Mutational analysis of a minibinder against a CP4-like integrase

The binder covers a β-sheet surface and its adjoining loops on a CP4-like integrase from Enterobacteriaceae, where exposed nonpolar side chains lie among serines and basic residues. It is a helical protein of 91 residues that meets this surface with helices 1 and 3.

Target sequence: MKLNARQVDTAKPREKAYQLADGAGLYLEVVPSGSRYWRMKYRFNGKEKRMAFGVYPAVSLAQARALRNKAKKKLAEGIDPSFAKK

Starting binder: DEEEDEVEEAIEMFLMAYDTFREWRKKYGEYMRRLGRFDDEFEDRVRNFARRIERLGVENVSPEELRQARIYMEQVDLFFAEIAKIIKEDQ

Co-folded model of the target and the binder:
Amino acid sequence: MKLNARQVDTAKPREKAYQLADGAGLYLEVVPSGSRYWRMKYRFNGKEKRMAFGVYPAVSLAQARALRNKAKKKLAEGIDPSFAKK
Amino acid sequence: DEEEDEVEEAIEMFLMAYDTFREWRKKYGEYMRRLGRFDDEFEDRVRNFARRIERLGVENVSPEELRQARIYMEQVDLFFAEIAKIIKEDQ
């Protein structure tokens, strides 16, 4: 189920880091300090990988989705998006 | 292999967090300096470390440098958590 802005804004820290999925590999990671990070889980050349897009609220839900879409486009081109960021 | 990928992912996470830390330091630095935890000396240490990692390359990071990056990441996490409170209170 896709996230909404309220779920992101009201996510509370727990004893351990946890993840809230938005779909298509994008998730919000909430760490025990309360910081919230946008990450994407994906596969490249048979390996499962993860990359980071930014810190909420500096990166909004809409911006994180745009970054995920850009990364998925590079994957479709056969390019590892974590490698292509520079 | 998996261990090398995990190291690279952790270092990339730290470098991404450092970029945000730098921007928020400009915006919110006076508030955090008054709290005494995130002074100019701390900022200098994190900046110098991040620059060293950038020069080395993510794939060349040693176990000691990974350990140091995780320590800095925990402290930067606390900075982000405090700034999020300030942003919310200004709403």

All structures and effects on binding are computational predictions, with none measured experimentally. Each variant is made from the running best, initially the starting binder, and compared with it. Residues belong to the binder unless assigned to the target.

1. E12->Q/K26->R/M73->L is predicted to be tolerated, with no clear gain, and is not kept. On helix 1, Q12 adds a hydrogen bond to the backbone of target A52, while position 26 stays out of contact. On helix 3, L73 loses most of the methionine's packing against target Y37, and I87 reaches target P57. These gains and losses may cancel.

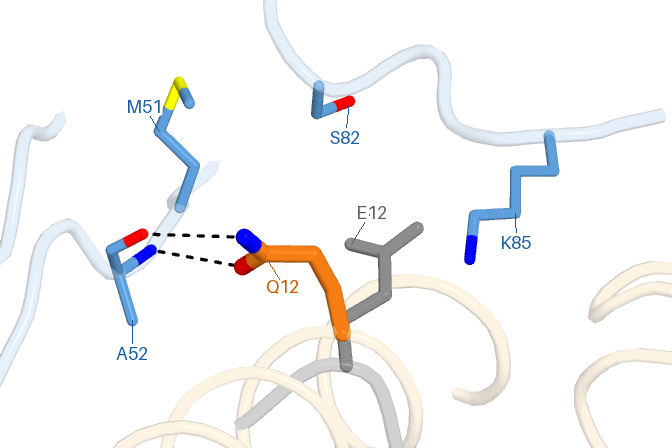
E12->Q beside target A52, S82 and K85, with the old side chain gray, the new one orange and target residues blue. In every panel, a dashed line is a polar contact in that particular model; the description keeps to bonds found in a majority of the models.

2. M73->V/A81->L lowers predicted affinity sharply. M73 and A81 originally rest against target Y37 and S33, respectively, but the variant has no reliable docking position. Valine may be too short or leucine too bulky; the two effects cannot be separated.

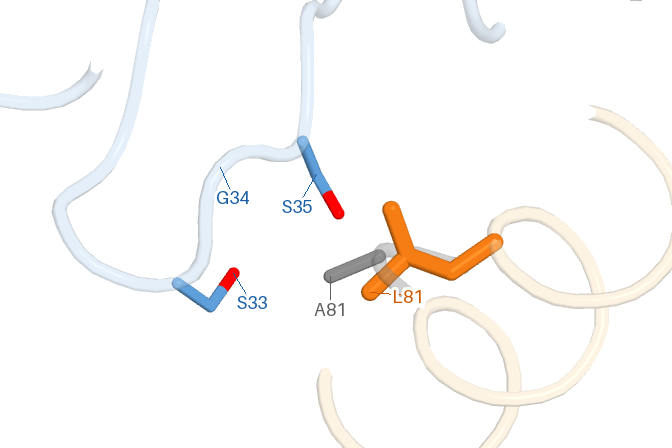
A81->L beside target S33, G34 and S35.

3. E9->M/M73->A/D77->S is predicted to be severely damaging, leaving no well-defined complex. It removes the E9 carboxylate that pairs with target R50, the M73 side chain lying against target Y37, and D77, which hydrogen-bonds to target S35 and Y37. Any of these losses could contribute.

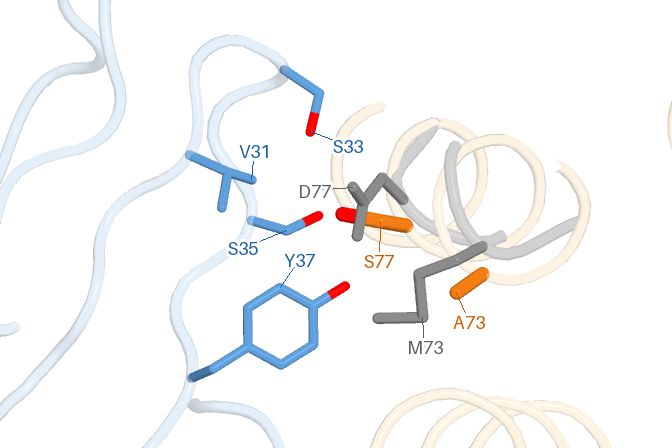
D77->S/M73->A overlaid on the earlier pose, near target S33, S35 and Y37.

4. With F80->L/A81->R/I87->L, predicted affinity is far lower. In the running best, F80 covers target Y37 and V55, A81 meets target S33, and I87 has no steady partner. The variant cannot be placed with confidence. As in variant 2, a large residue replaces A81, suggesting crowding in this pose.

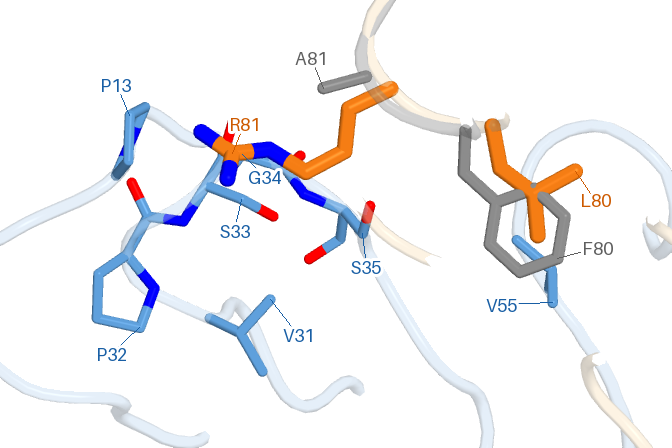
A81->R/F80->L overlaid on the earlier pose, near target S33, G34, S35 and V55.

5. E9->Q/M16->T gives lower predicted affinity. Q9 exchanges the salt bridge with target R50 for hydrogen bonds to target R39 and R50. The shorter T16 hydrogen-bonds to target K85 but no longer reaches target Y37, and D77 loses its backbone hydrogen bond with target S35. A new salt bridge from E8 to target K49 apparently fails to compensate.

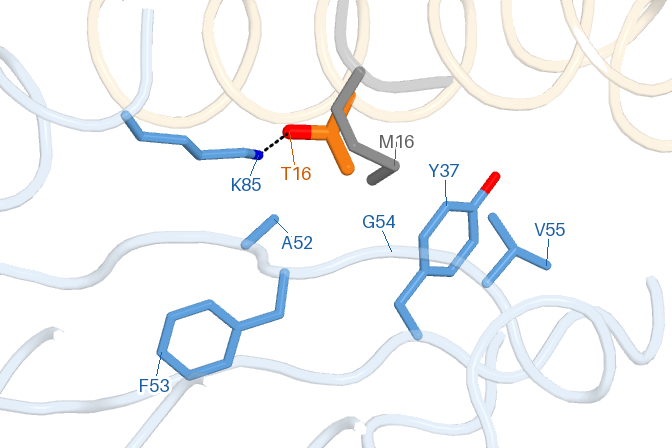
M16->T among target Y37, A52, G54 and K85.

6. F80->L alone is predicted to be advantageous and becomes the running best. Leucine gives up target Y37 but retains target V55, while I87 gains contact with target P57. A smaller side chain may let helix 3 settle more favorably. The damage in variant 4 therefore probably involves its other mutations.

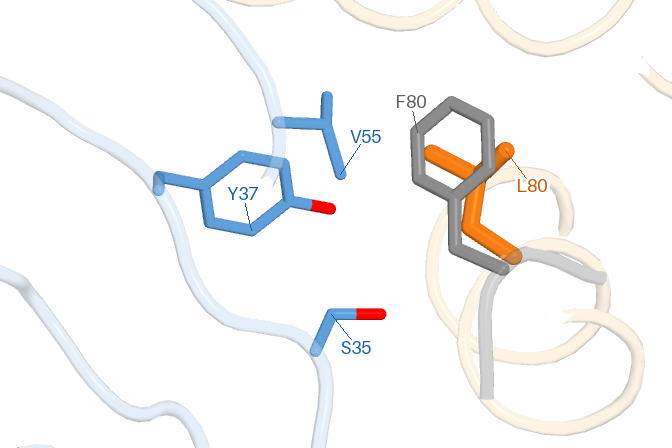
F80->L beside target S35, Y37 and V55.

7. For T20->S/M32->A, predicted affinity is lower. S20 still touches target V55, and position 32 has no steady target contact in either form, so the contacts do not explain the decline.

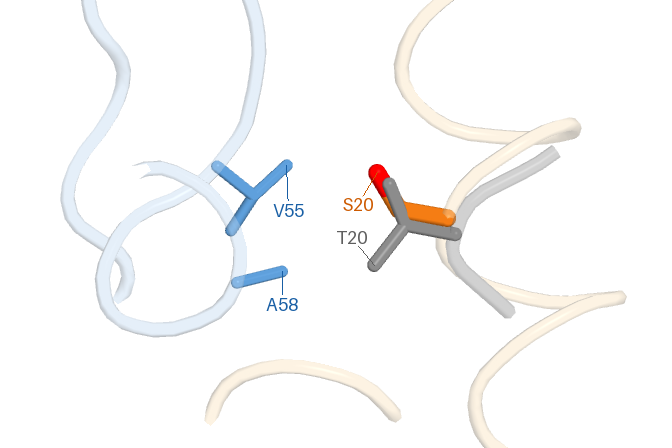
T20->S near target V55 and A58.

8. T20->Y leaves predicted affinity about unchanged and is not retained. The ring extends contact from target V55 to target G54 and A58, but W24 loses target P57 and L80 loses target V55. Packing appears to be redistributed without net benefit.

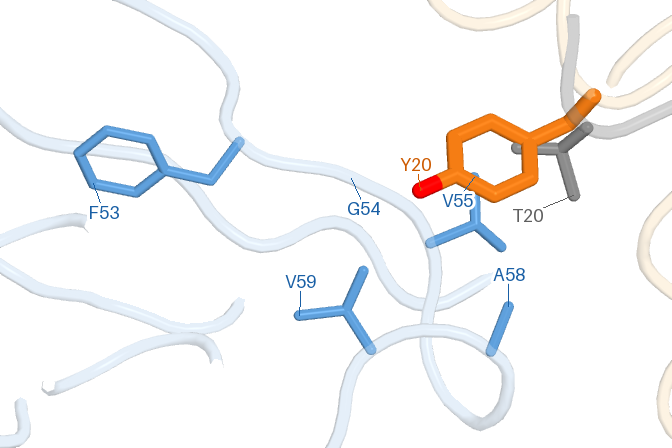
T20->Y beside target G54, V55 and A58.

9. E65->Q/L78->Q raises predicted affinity, and both helix 3 mutations are carried forward. Position 65 remains off the interface, and Q78 only grazes target S33, against which leucine had rested. The contacts offer no clear reason for the gain.

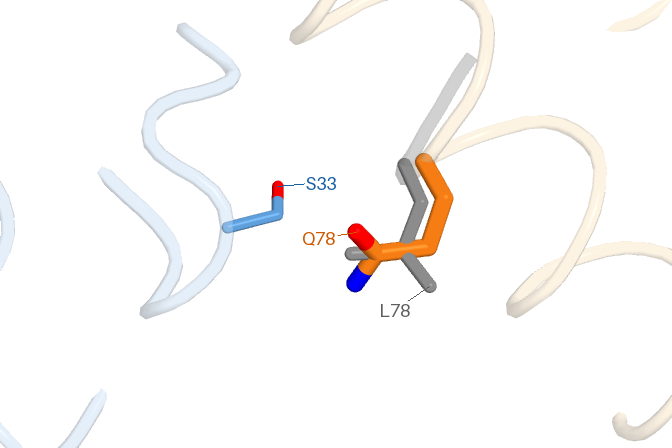
L78->Q next to target S33.

10. M16->F/D77->A is predicted to be strongly damaging. The binder shifts, with F16 contacting target F53, G54 and L67 while leaving target Y37, A52 and V55. A77 touches target V55 but cannot replace the aspartate's hydrogen bonds to target S33, S35 and Y37. Both the lost bonds and the bulky ring are plausible causes.

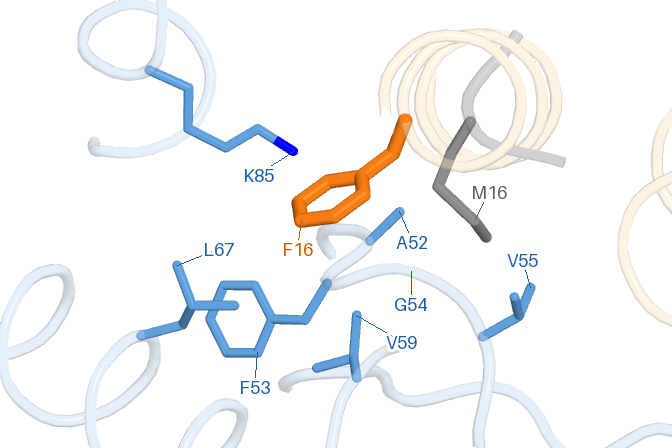
M16->F among target A52, F53, G54 and L67.

11. M16->I/E74->D/D77->A has higher predicted affinity and becomes the running best. The pose again shifts: I16 lies against target A52, F53 and G54, A77 meets target Y37 and V55, and E9 forms a salt bridge with target R39. Whereas E74 had no steady contact, D74 takes over the hydrogen bonds to target S33, S35 and Y37. Moving the carboxylate by one helical turn may explain the contrast with variant 10, although position 16 also differs.

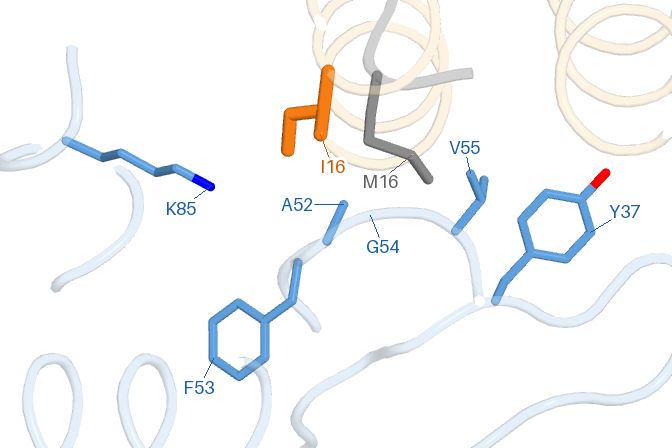
M16->I among target Y37, A52, F53 and G54.

12. D74->M/A77->L makes predicted affinity much lower, and no dependable binding mode emerges. Methionine cannot reproduce the D74 hydrogen bonds to target S33, S35 and Y37, and leucine may overfill the space that A77 occupies against target Y37 and V55.

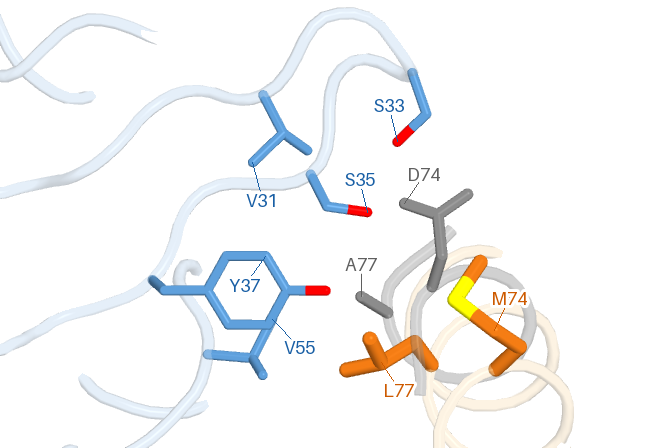
A77->L/D74->M near target S33, S35, Y37 and V55.

13. E8->N/D74->N is predicted to be highly damaging, with the binder's placement uncertain. E8 had formed a salt bridge with target K86, and D74 had engaged the three hydroxyl-bearing target residues. Asparagine resembles aspartate in size but is neutral, suggesting that charge matters at one or both positions.

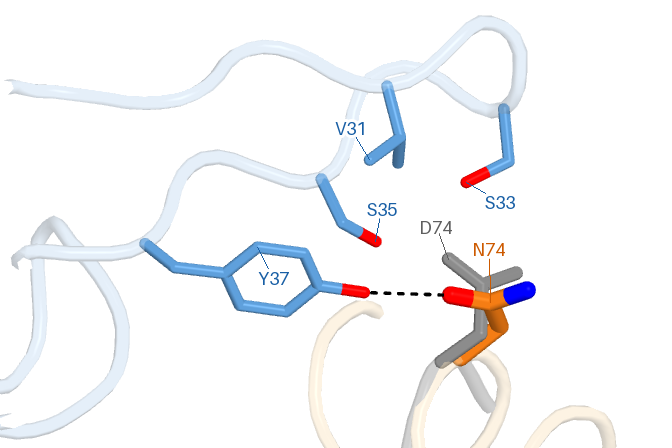
D74->N beside target S33, S35 and Y37.

14. L80->I/A81->N/A84->Q is predicted to be advantageous and is adopted. I80 fits against target V55, P57 and A58, where leucine made only glancing contacts in the shifted pose. N81 hydrogen-bonds to target R36 and the backbone of target G34. Q84 keeps alanine's contact with target P57 and adds hydrogen bonds to target D9 and R36, while K88 pairs with target D9. The broader helix 3 interface seems to outweigh a lost salt bridge between D1 and target K47, though no single mutation can be credited.

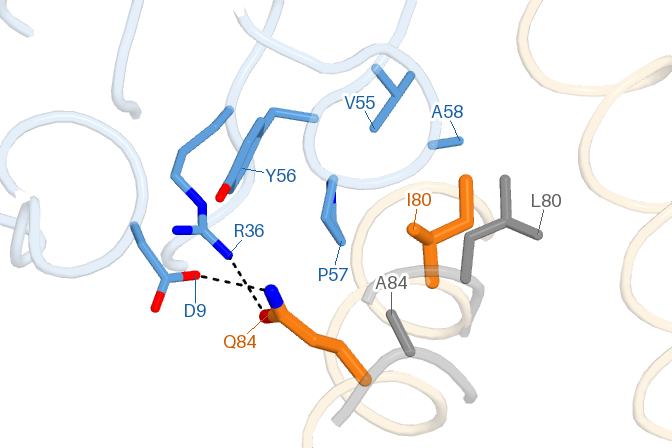
L80->I/A84->Q among target D9, R36, V55, P57 and A58.

15. With E9->L/A17->L/T20->Q, predicted affinity falls steeply. L9 preserves much of the glutamate's packing but loses the salt bridge with target R39. L17 and Q20 add contacts around target V55, yet A77 loses that residue and D74 loses hydrogen bonds with target S35 and Y37. Added bulk on helix 1 may displace helix 3.

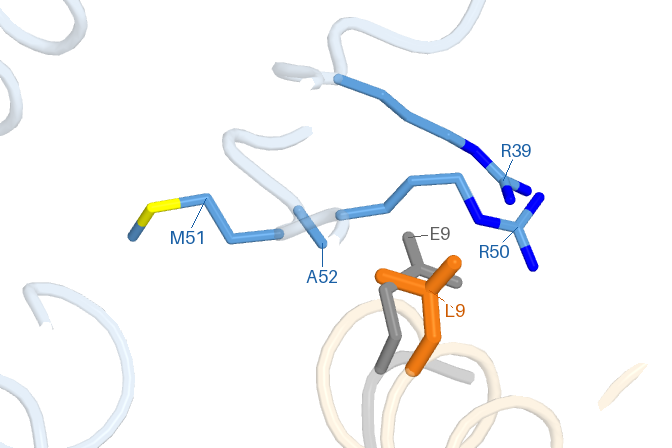
E9->L beside target R39, R50, M51 and A52.

16. D5->S/E9->Y/A17->E yields far lower predicted affinity and no convincing docked arrangement. The acids that pair with target K47 and R39 are both removed, and a charge is introduced near nonpolar target V55. Either change could be costly.

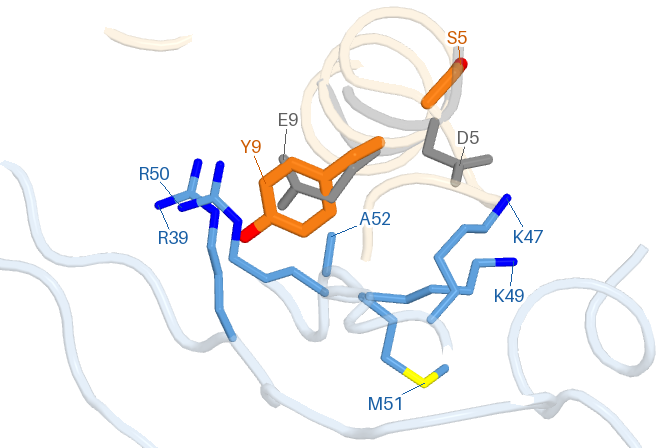
E9->Y/D5->S overlaid on the earlier pose, near target R39, K47 and R50.

17. E9->M/D74->E/I80->F is predicted to be damaging. M9 and F80 keep their predecessors' packing partners, and E74 still hydrogen-bonds to target S33, S35 and Y37, though without the backbone bond. Salt bridges from position 9 to target R39 and from E8 to target K86 disappear, which may account for part of the decline.

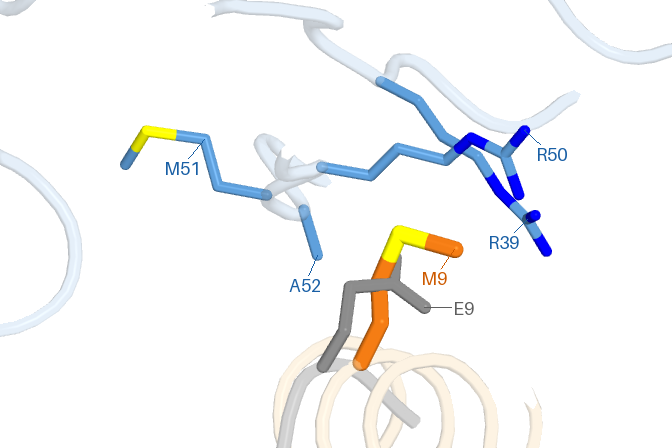
E9->M beside target R39, R50, M51 and A52.

The best design overall is variant 14, with far higher predicted affinity than the starting binder. It accumulates M16->I/E65->Q/E74->D/D77->A/L78->Q/F80->I/A81->N/A84->Q.

Final binder: DEEEDEVEEAIEMFLIAYDTFREWRKKYGEYMRRLGRFDDEFEDRVRNFARRIERLGVENVSPEQLRQARIYMDQVAQFINEIQKIIKEDQ

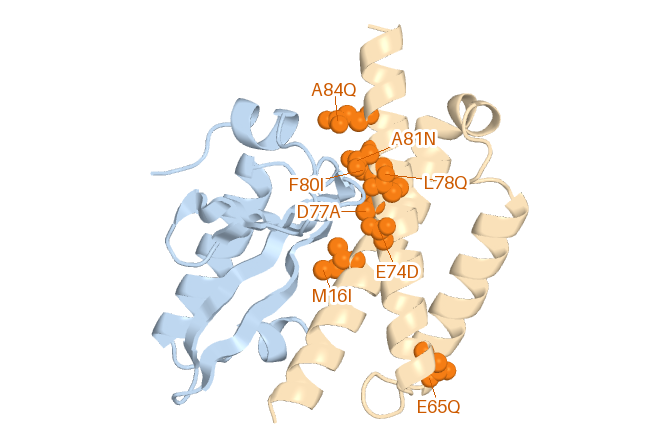
The final complex, with the target pale blue, the binder pale orange and side chains that differ from the start shown as orange spheres.

The predictions favor a binder with a compact nonpolar center flanked by polar contacts. On helix 1, acidic D5, E8, E9 and E12 pair with target K47, K86, R39 and K85, respectively. In the center, M13, I16 and M73 cover target Y37 and A52 to G54, while small A77 and aliphatic I80 extend the packing across target V55, P57 and A58. Helix 3 fares best with an aspartate facing target S33, S35 and Y37, supplied by position 74 in the final pose. Farther along, the amides N81 and Q84 and basic K88 suit the patch formed by target G34, R36 and D9.

The predictions disfavor removing the acid at position 9, leaving the target's hydroxyl cluster without an aspartate, shortening M73 to valine or alanine, and placing phenylalanine at 16 or leucine at 77. These cautions rest on combined mutations, so each individual effect remains an inference.